A minibinder against a bacterial N-acetyltransferase

The surface we are looking at belongs to a bacterial N-acetyltransferase. It is formed by two helical stretches and the loops beside them, and our binder is a helical protein of 86 residues. Every structure and every effect on binding you will meet here comes from computer prediction, not from experiment.

Here is the target: MDKDVPDRRGDDDENAQAVLHHEREYVTADGAVFPRKVEIEIREMEVDDIPAVFHLGEEIFTASETPTLYRTWDEFEITSLFNADQEYCFVAEMDDQLVGFALGTTVTKRKSAWKYGYLIWLGVSPKHQRQGIANRLFDHFEDKMTEEGVRIFMVDTEASNISALEFFKKRGFGNPEEHIYLSMNPKTYEQEKRKQQLAARKHKNGVNNHNENGHTAEST

And here is the starting binder: GLLELFFYAVKENKDLRSLKRFMKKAMLAFILKNVKDPEDFKEYFKIFQEFFKEADKVKTLEEFEKVVEKYTKKLEELKEKIEAKQ

At the outset, the binder cannot be placed on the target with confidence. Each mutant makes one replacement in the best design so far and is compared with that design.

Mutant 1. We begin with F48Y, in the binder's third helix, where we cannot yet say what the phenylalanine touches. The modelled interface is essentially unchanged. The placement is still uncertain, so we learn little about the added hydroxyl, and we keep the starting design.

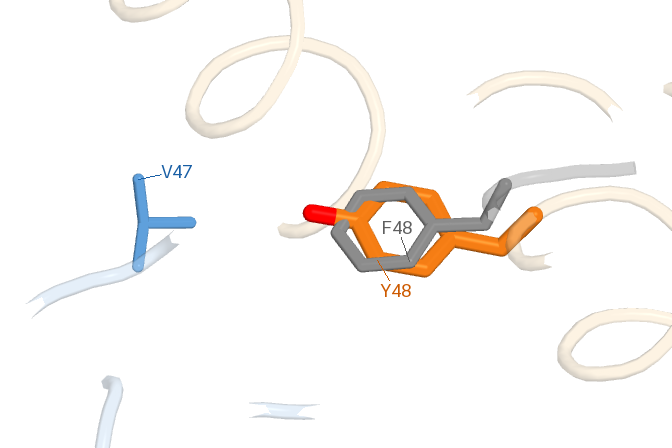
F48Y near target V47, with the old side chain in gray, the new one in orange and target residues in blue, as in all the close-ups. Here and below, any dashes link polar atoms that lie close in one sampled model; the text follows the consensus of the predictions, so the two can differ.

Mutant 2. Next is K24I, in the second helix, replacing a lysine whose partners are unknown. This is a poorer predicted binder. It has no reliable placement either, so contacts cannot tell us why trading a positive charge for a branched hydrocarbon hurts.

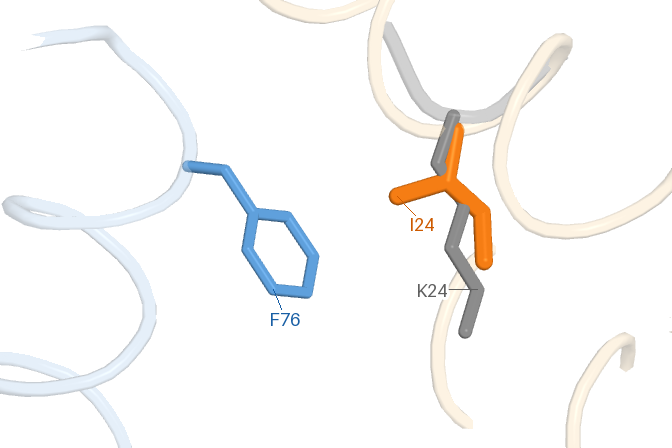
K24I near target F76, with the old binder laid onto the new pose.

Mutant 3. F45P changes a third-helix phenylalanine, again with no established contacts. The modelled interface deteriorates, and the pose stays unresolved. Proline lacks the backbone hydrogen that a helix needs for its hydrogen bonding, so it may disturb the binder's own fold.

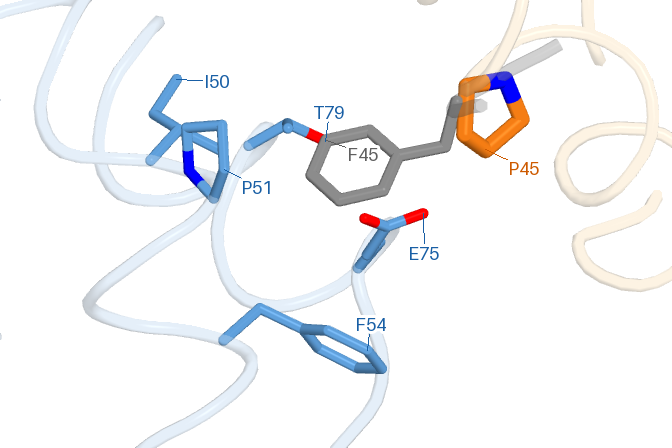
F45P with target I50, P51, F54, E75 and T79.

Mutant 4. With K24E we reverse the charge of the second-helix lysine, whose partners are still undefined. The result is a poorer predicted binder. We have no trustworthy pose to inspect, but both replacements here remove a positive charge, which hints that the charge matters.

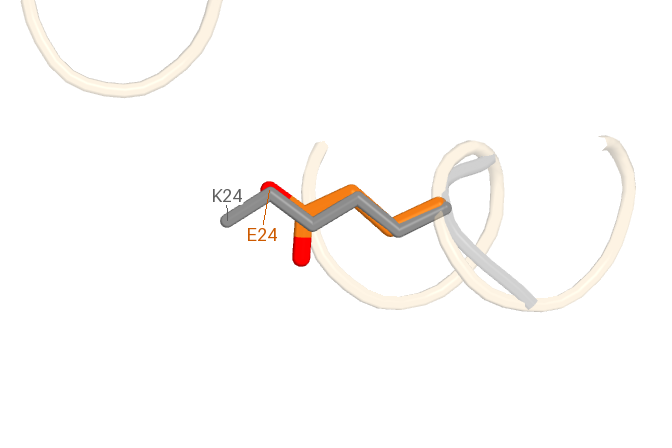
K24E, with the old binder laid onto the new pose and no target residue close enough to draw.

Mutant 5. K36D reverses a charge in the loop between the second and third helices, where the lysine has no known partner. The modelled interface improves greatly, and this becomes the best design so far. We now have a pose we can read, yet D36 makes no consistent contact with the target, so its contacts do not explain the gain. Perhaps aspartate favors a loop shape that positions the two helices.

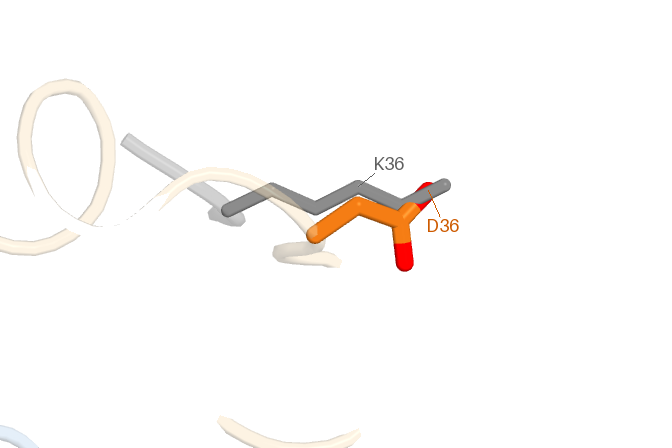
K36D, with no target residue close enough to draw.

Mutant 6. Now take F52Y. This third-helix phenylalanine rests against the target's V47, D48 and P51. The mutant is a much poorer predicted binder, and confidence in the pose is gone. The only addition is a hydroxyl, which suggests that this spot has little room for it, or no way to satisfy a buried polar group.

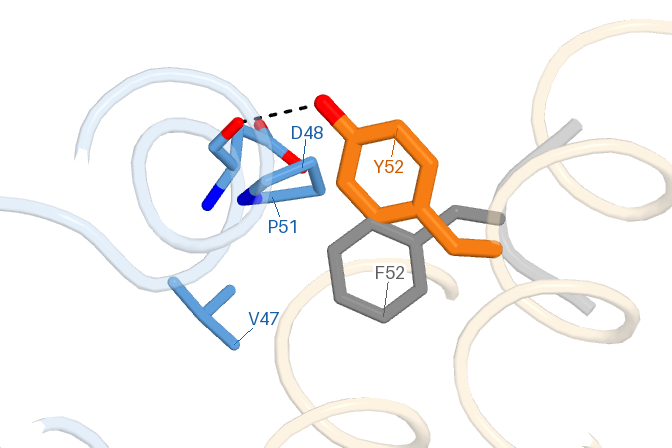
F52Y with target V47, D48 and P51.

Mutant 7. F41D replaces a third-helix ring that lies against target E75, F76 and T79. Here the modelled interface deteriorates. Of those partners, the aspartate keeps only F76. Binder V35 also reaches F76, but binder K25 loses its hydrogen bond to target Q86. A short, polar side chain probably cannot cover the surface that the ring did.

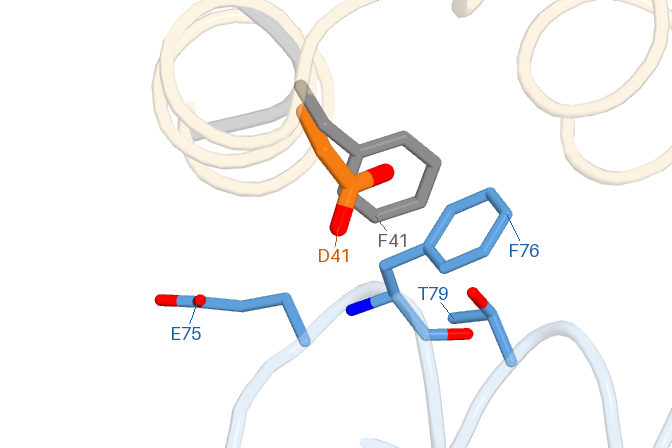
F41D with target E75, F76 and T79.

Mutant 8. We return to the second helix with K24H. We can now see that the lysine leans on target V47 and forms a salt bridge with target D48. The mutant is a far poorer predicted binder, with no dependable pose. Histidine is shorter and mostly uncharged, so a lost salt bridge is a likely cause, one that would also fit isoleucine and glutamate here.

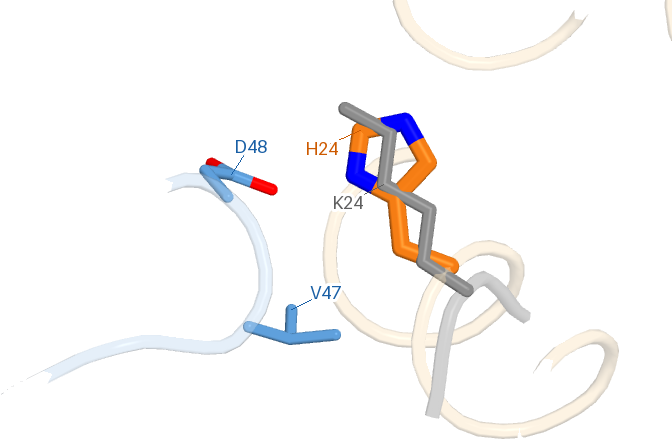
K24H with target V47 and D48.

Mutant 9. Q49R alters a third-helix glutamine that only grazes target P51. The modelled interface is about the same, so we keep glutamine. Arginine likewise just brushes P51, while binder L32 loses touch with target S80. The new charge apparently finds no partner.

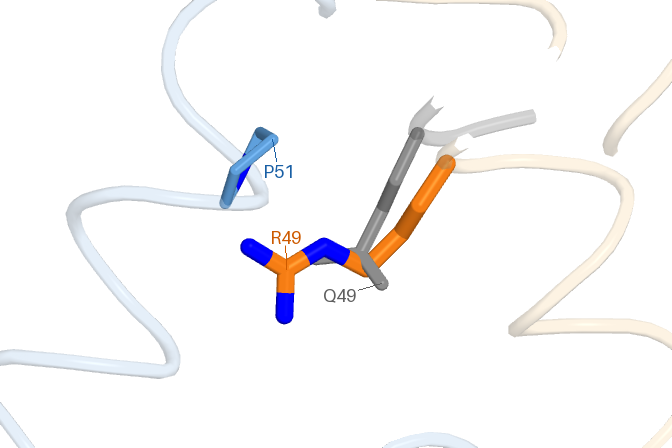
Q49R with target P51.

Mutant 10. L32W enlarges a second-helix leucine nestled among target F76, T79, S80 and N83. We get a poorer predicted binder. Tryptophan forms a hydrogen bond to T79 but gives up the leucine's packing, so the large, flat ring probably does not fit the same space.

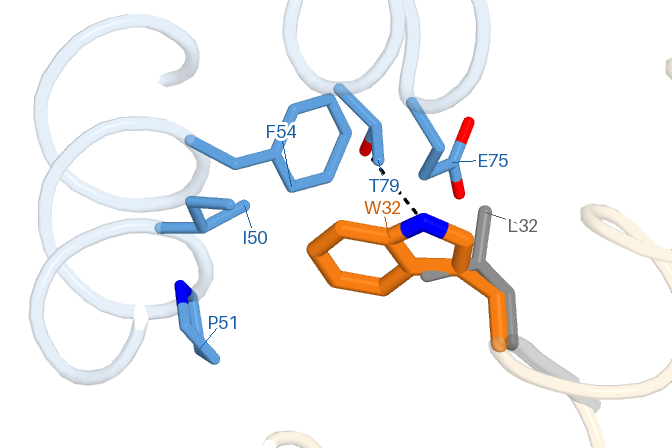
L32W with target I50, P51, F54, E75 and T79, the old binder laid onto the new pose.

Mutant 11. P38R sits at the start of the third helix, where the proline has no lasting contact with the target. The modelled interface improves by a wide margin, and we carry R38 forward alongside D36. Arginine forms a salt bridge with target D74 and lies against F76, while binder R21 gains contact with target E46. The likely advantage is a long side chain that can cover an aromatic ring and deliver a positive charge to an acidic patch.

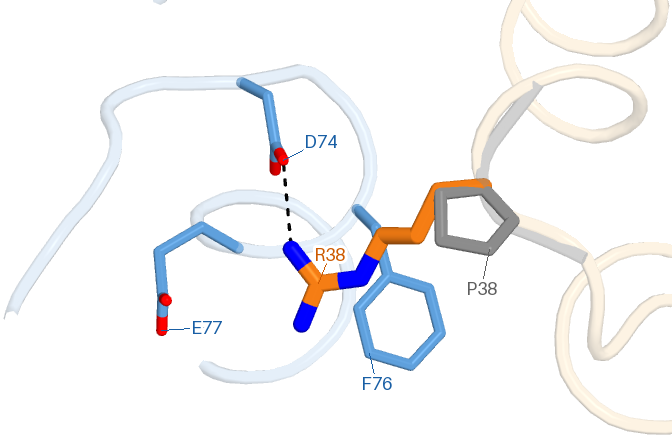
P38R with target D74, F76 and E77.

Mutant 12. F45Y adds a hydroxyl to a third-helix ring that contacts target I50, F54, E75 and T79. This is neither a better nor a poorer predicted binder, and phenylalanine stays. Tyrosine keeps E75 and T79 but loses I50 and F54. Binder L32 and F48 also lose contact with target S80 and I50, respectively, while R38 gains a salt bridge to target E77. These changes may offset one another, and tyrosine, unlike proline, preserves both the ring and a normal backbone.

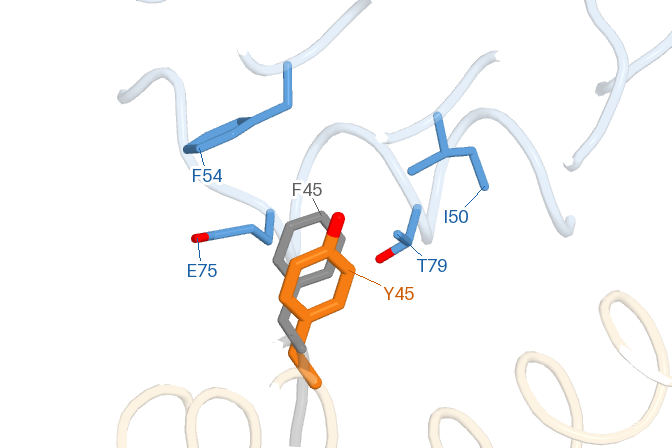
F45Y with target I50, F54, E75 and T79.

Mutant 13. In K42E, we change a third-helix lysine that makes only glancing contact with target E75. The modelled interface deteriorates. The new glutamate sits close to E75, so repulsion is a plausible cause. Binder L32 also comes away from target T79 and S80, although R38 picks up a salt bridge to target E77.

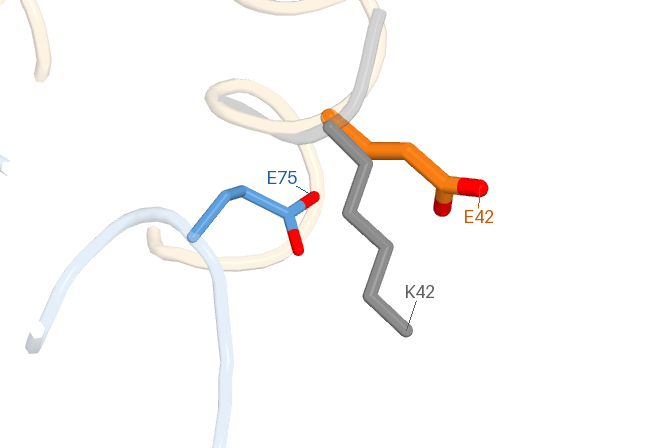
K42E with target E75.

Mutant 14. K25G removes a second-helix side chain that lies against target V47 and hydrogen-bonds to Q86. Predicted binding holds roughly steady, and we do not adopt the replacement. Glycine scarcely reaches V47. Binder R21 loses its packing against target E46 and V47, while Q49 settles against target P51. It seems the lysine contributes little overall.

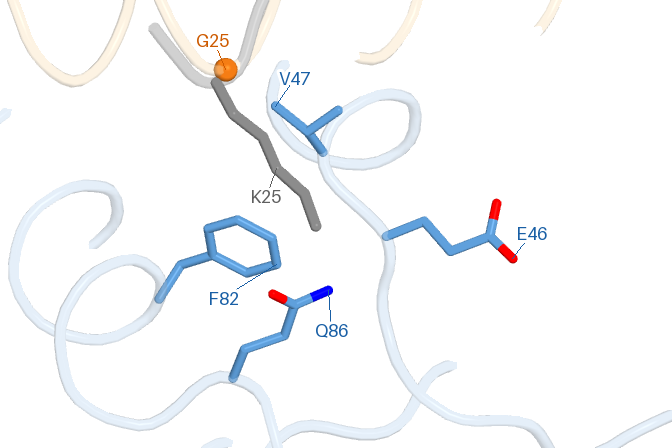
K25G with target E46, V47, F82 and Q86.

Mutant 15. L32I swaps leucine for its isomer, at the position touching target F76, T79, S80 and N83. It is a poorer predicted binder. Isoleucine retains only T79 and N83, and binder R21 loses its packing against target E46. Together with the tryptophan result, this suggests that the site depends on leucine's shape, and that being hydrophobic is not enough.

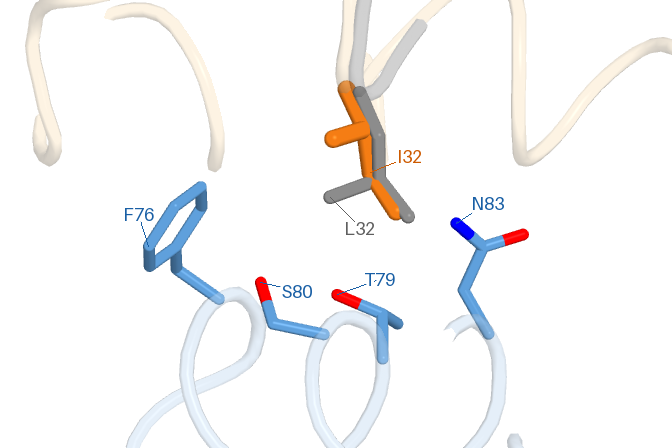
L32I with target F76, T79, S80 and N83.

Mutant 16. L28E changes a second-helix leucine that sits against target T79 and F82. The modelled interface deteriorates sharply, and the binder can no longer be placed reliably. Glutamate would bring a charge against a largely nonpolar surface, probably shedding water with nothing to compensate.

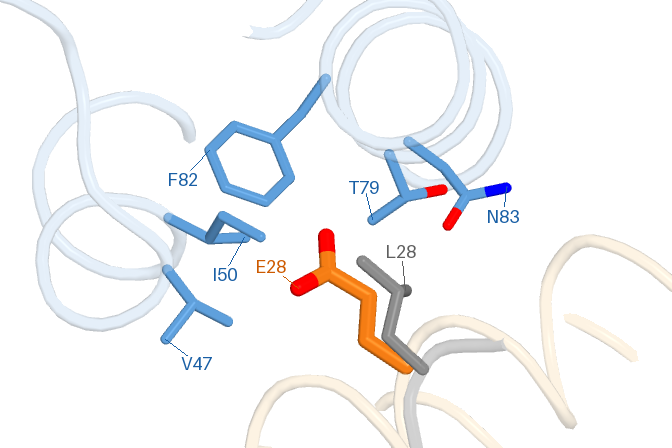
L28E with target V47, I50, T79, F82 and N83, the mutant laid onto the earlier design's pose.

Mutant 17. F41Q revisits the ring that, in the current design, contacts target E75 and F76. This mutant is a much poorer predicted binder. Glutamine keeps only F76. Binder F45 gains target F76, but both F45 and F48 lose target I50, and L32 loses target S80. Since neutral glutamine hurts as well as aspartate, the missing ring is a better explanation than charge alone.

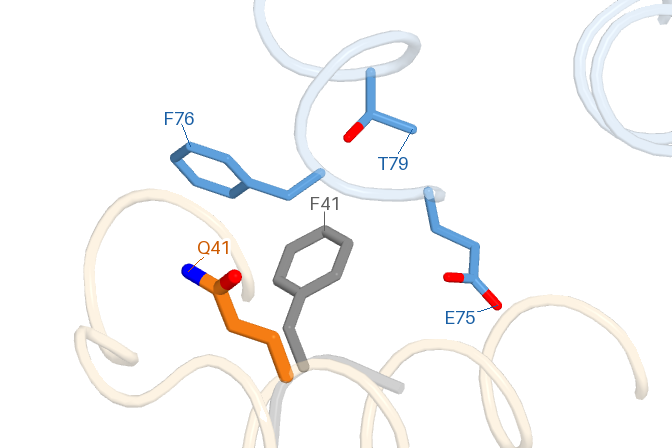
F41Q with target E75, F76 and T79.

Mutant 18. K25W puts a large aromatic in place of the lysine that touches target V47 and hydrogen-bonds to Q86. The modelled interface improves, and we keep the replacement. Tryptophan spreads across V47, F82 and Q86, and binder L28 now reaches target I50. Binder R21 loses target V47, while binder D56 no longer sits near the like-charged target D48. Since glycine made little difference here, the gain probably comes from added packing rather than from removing lysine.

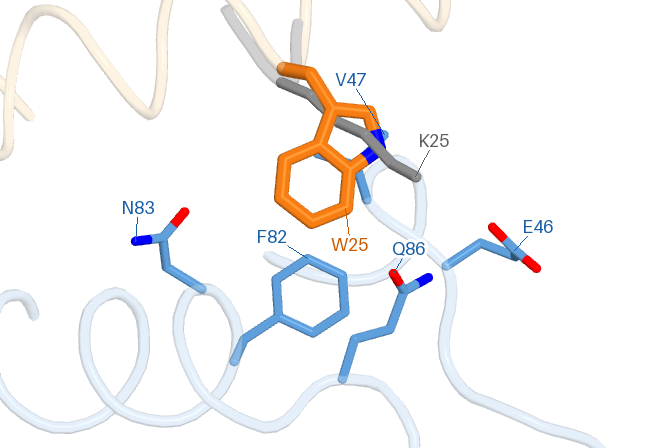
K25W with target E46, V47, F82, N83 and Q86.

That leaves the best design overall, carrying K25W, K36D and P38R. It is a far better predicted binder than the start, and its interface is modelled with confidence.

Here is its sequence: GLLELFFYAVKENKDLRSLKRFMKWAMLAFILKNVDDREDFKEYFKIFQEFFKEADKVKTLEEFEKVVEKYTKKLEELKEKIEAKQ

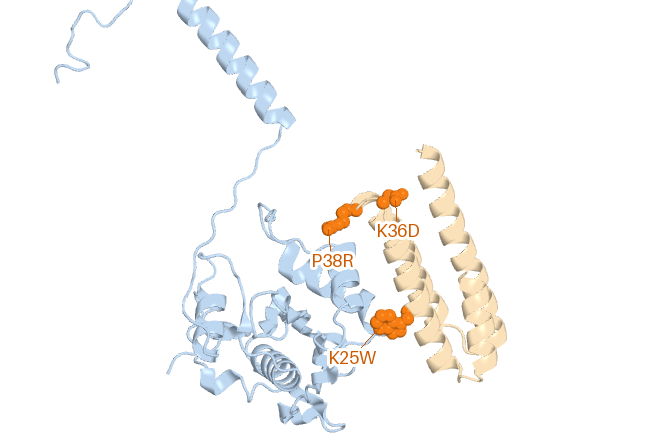
The final complex, with the target in pale blue, the binder in pale orange and the side chains that differ from the start as orange spheres.

So what does this target want? The predictions favor a hydrophobic center with positive charges at its edges. On the binder's second helix, that means tryptophan at 25 over target V47 and F82, leucine at 28 against I50, T79 and F82, and leucine at 32 against F76, T79 and N83. On the third helix, it means phenylalanine at 41 against target F76 and at 52 against V47 and P51. Position 45 accepts either phenylalanine or tyrosine.

At the edges, the predictions favor binder K24 paired with target D48, and binder R38 paired with target D74 and E77. Binder R21 also forms salt bridges to target E46 and D48, though it is never itself replaced. Aspartate at binder position 36 is favored too, apparently for an indirect reason.

The models argue against polar or charged replacements at binder positions 28 and 41, a hydroxyl at 52, a bulkier or differently branched side chain at 32, and proline at 45. They also favor keeping the positive charge at 24, and keeping negative charge away from position 42, beside the target's E75.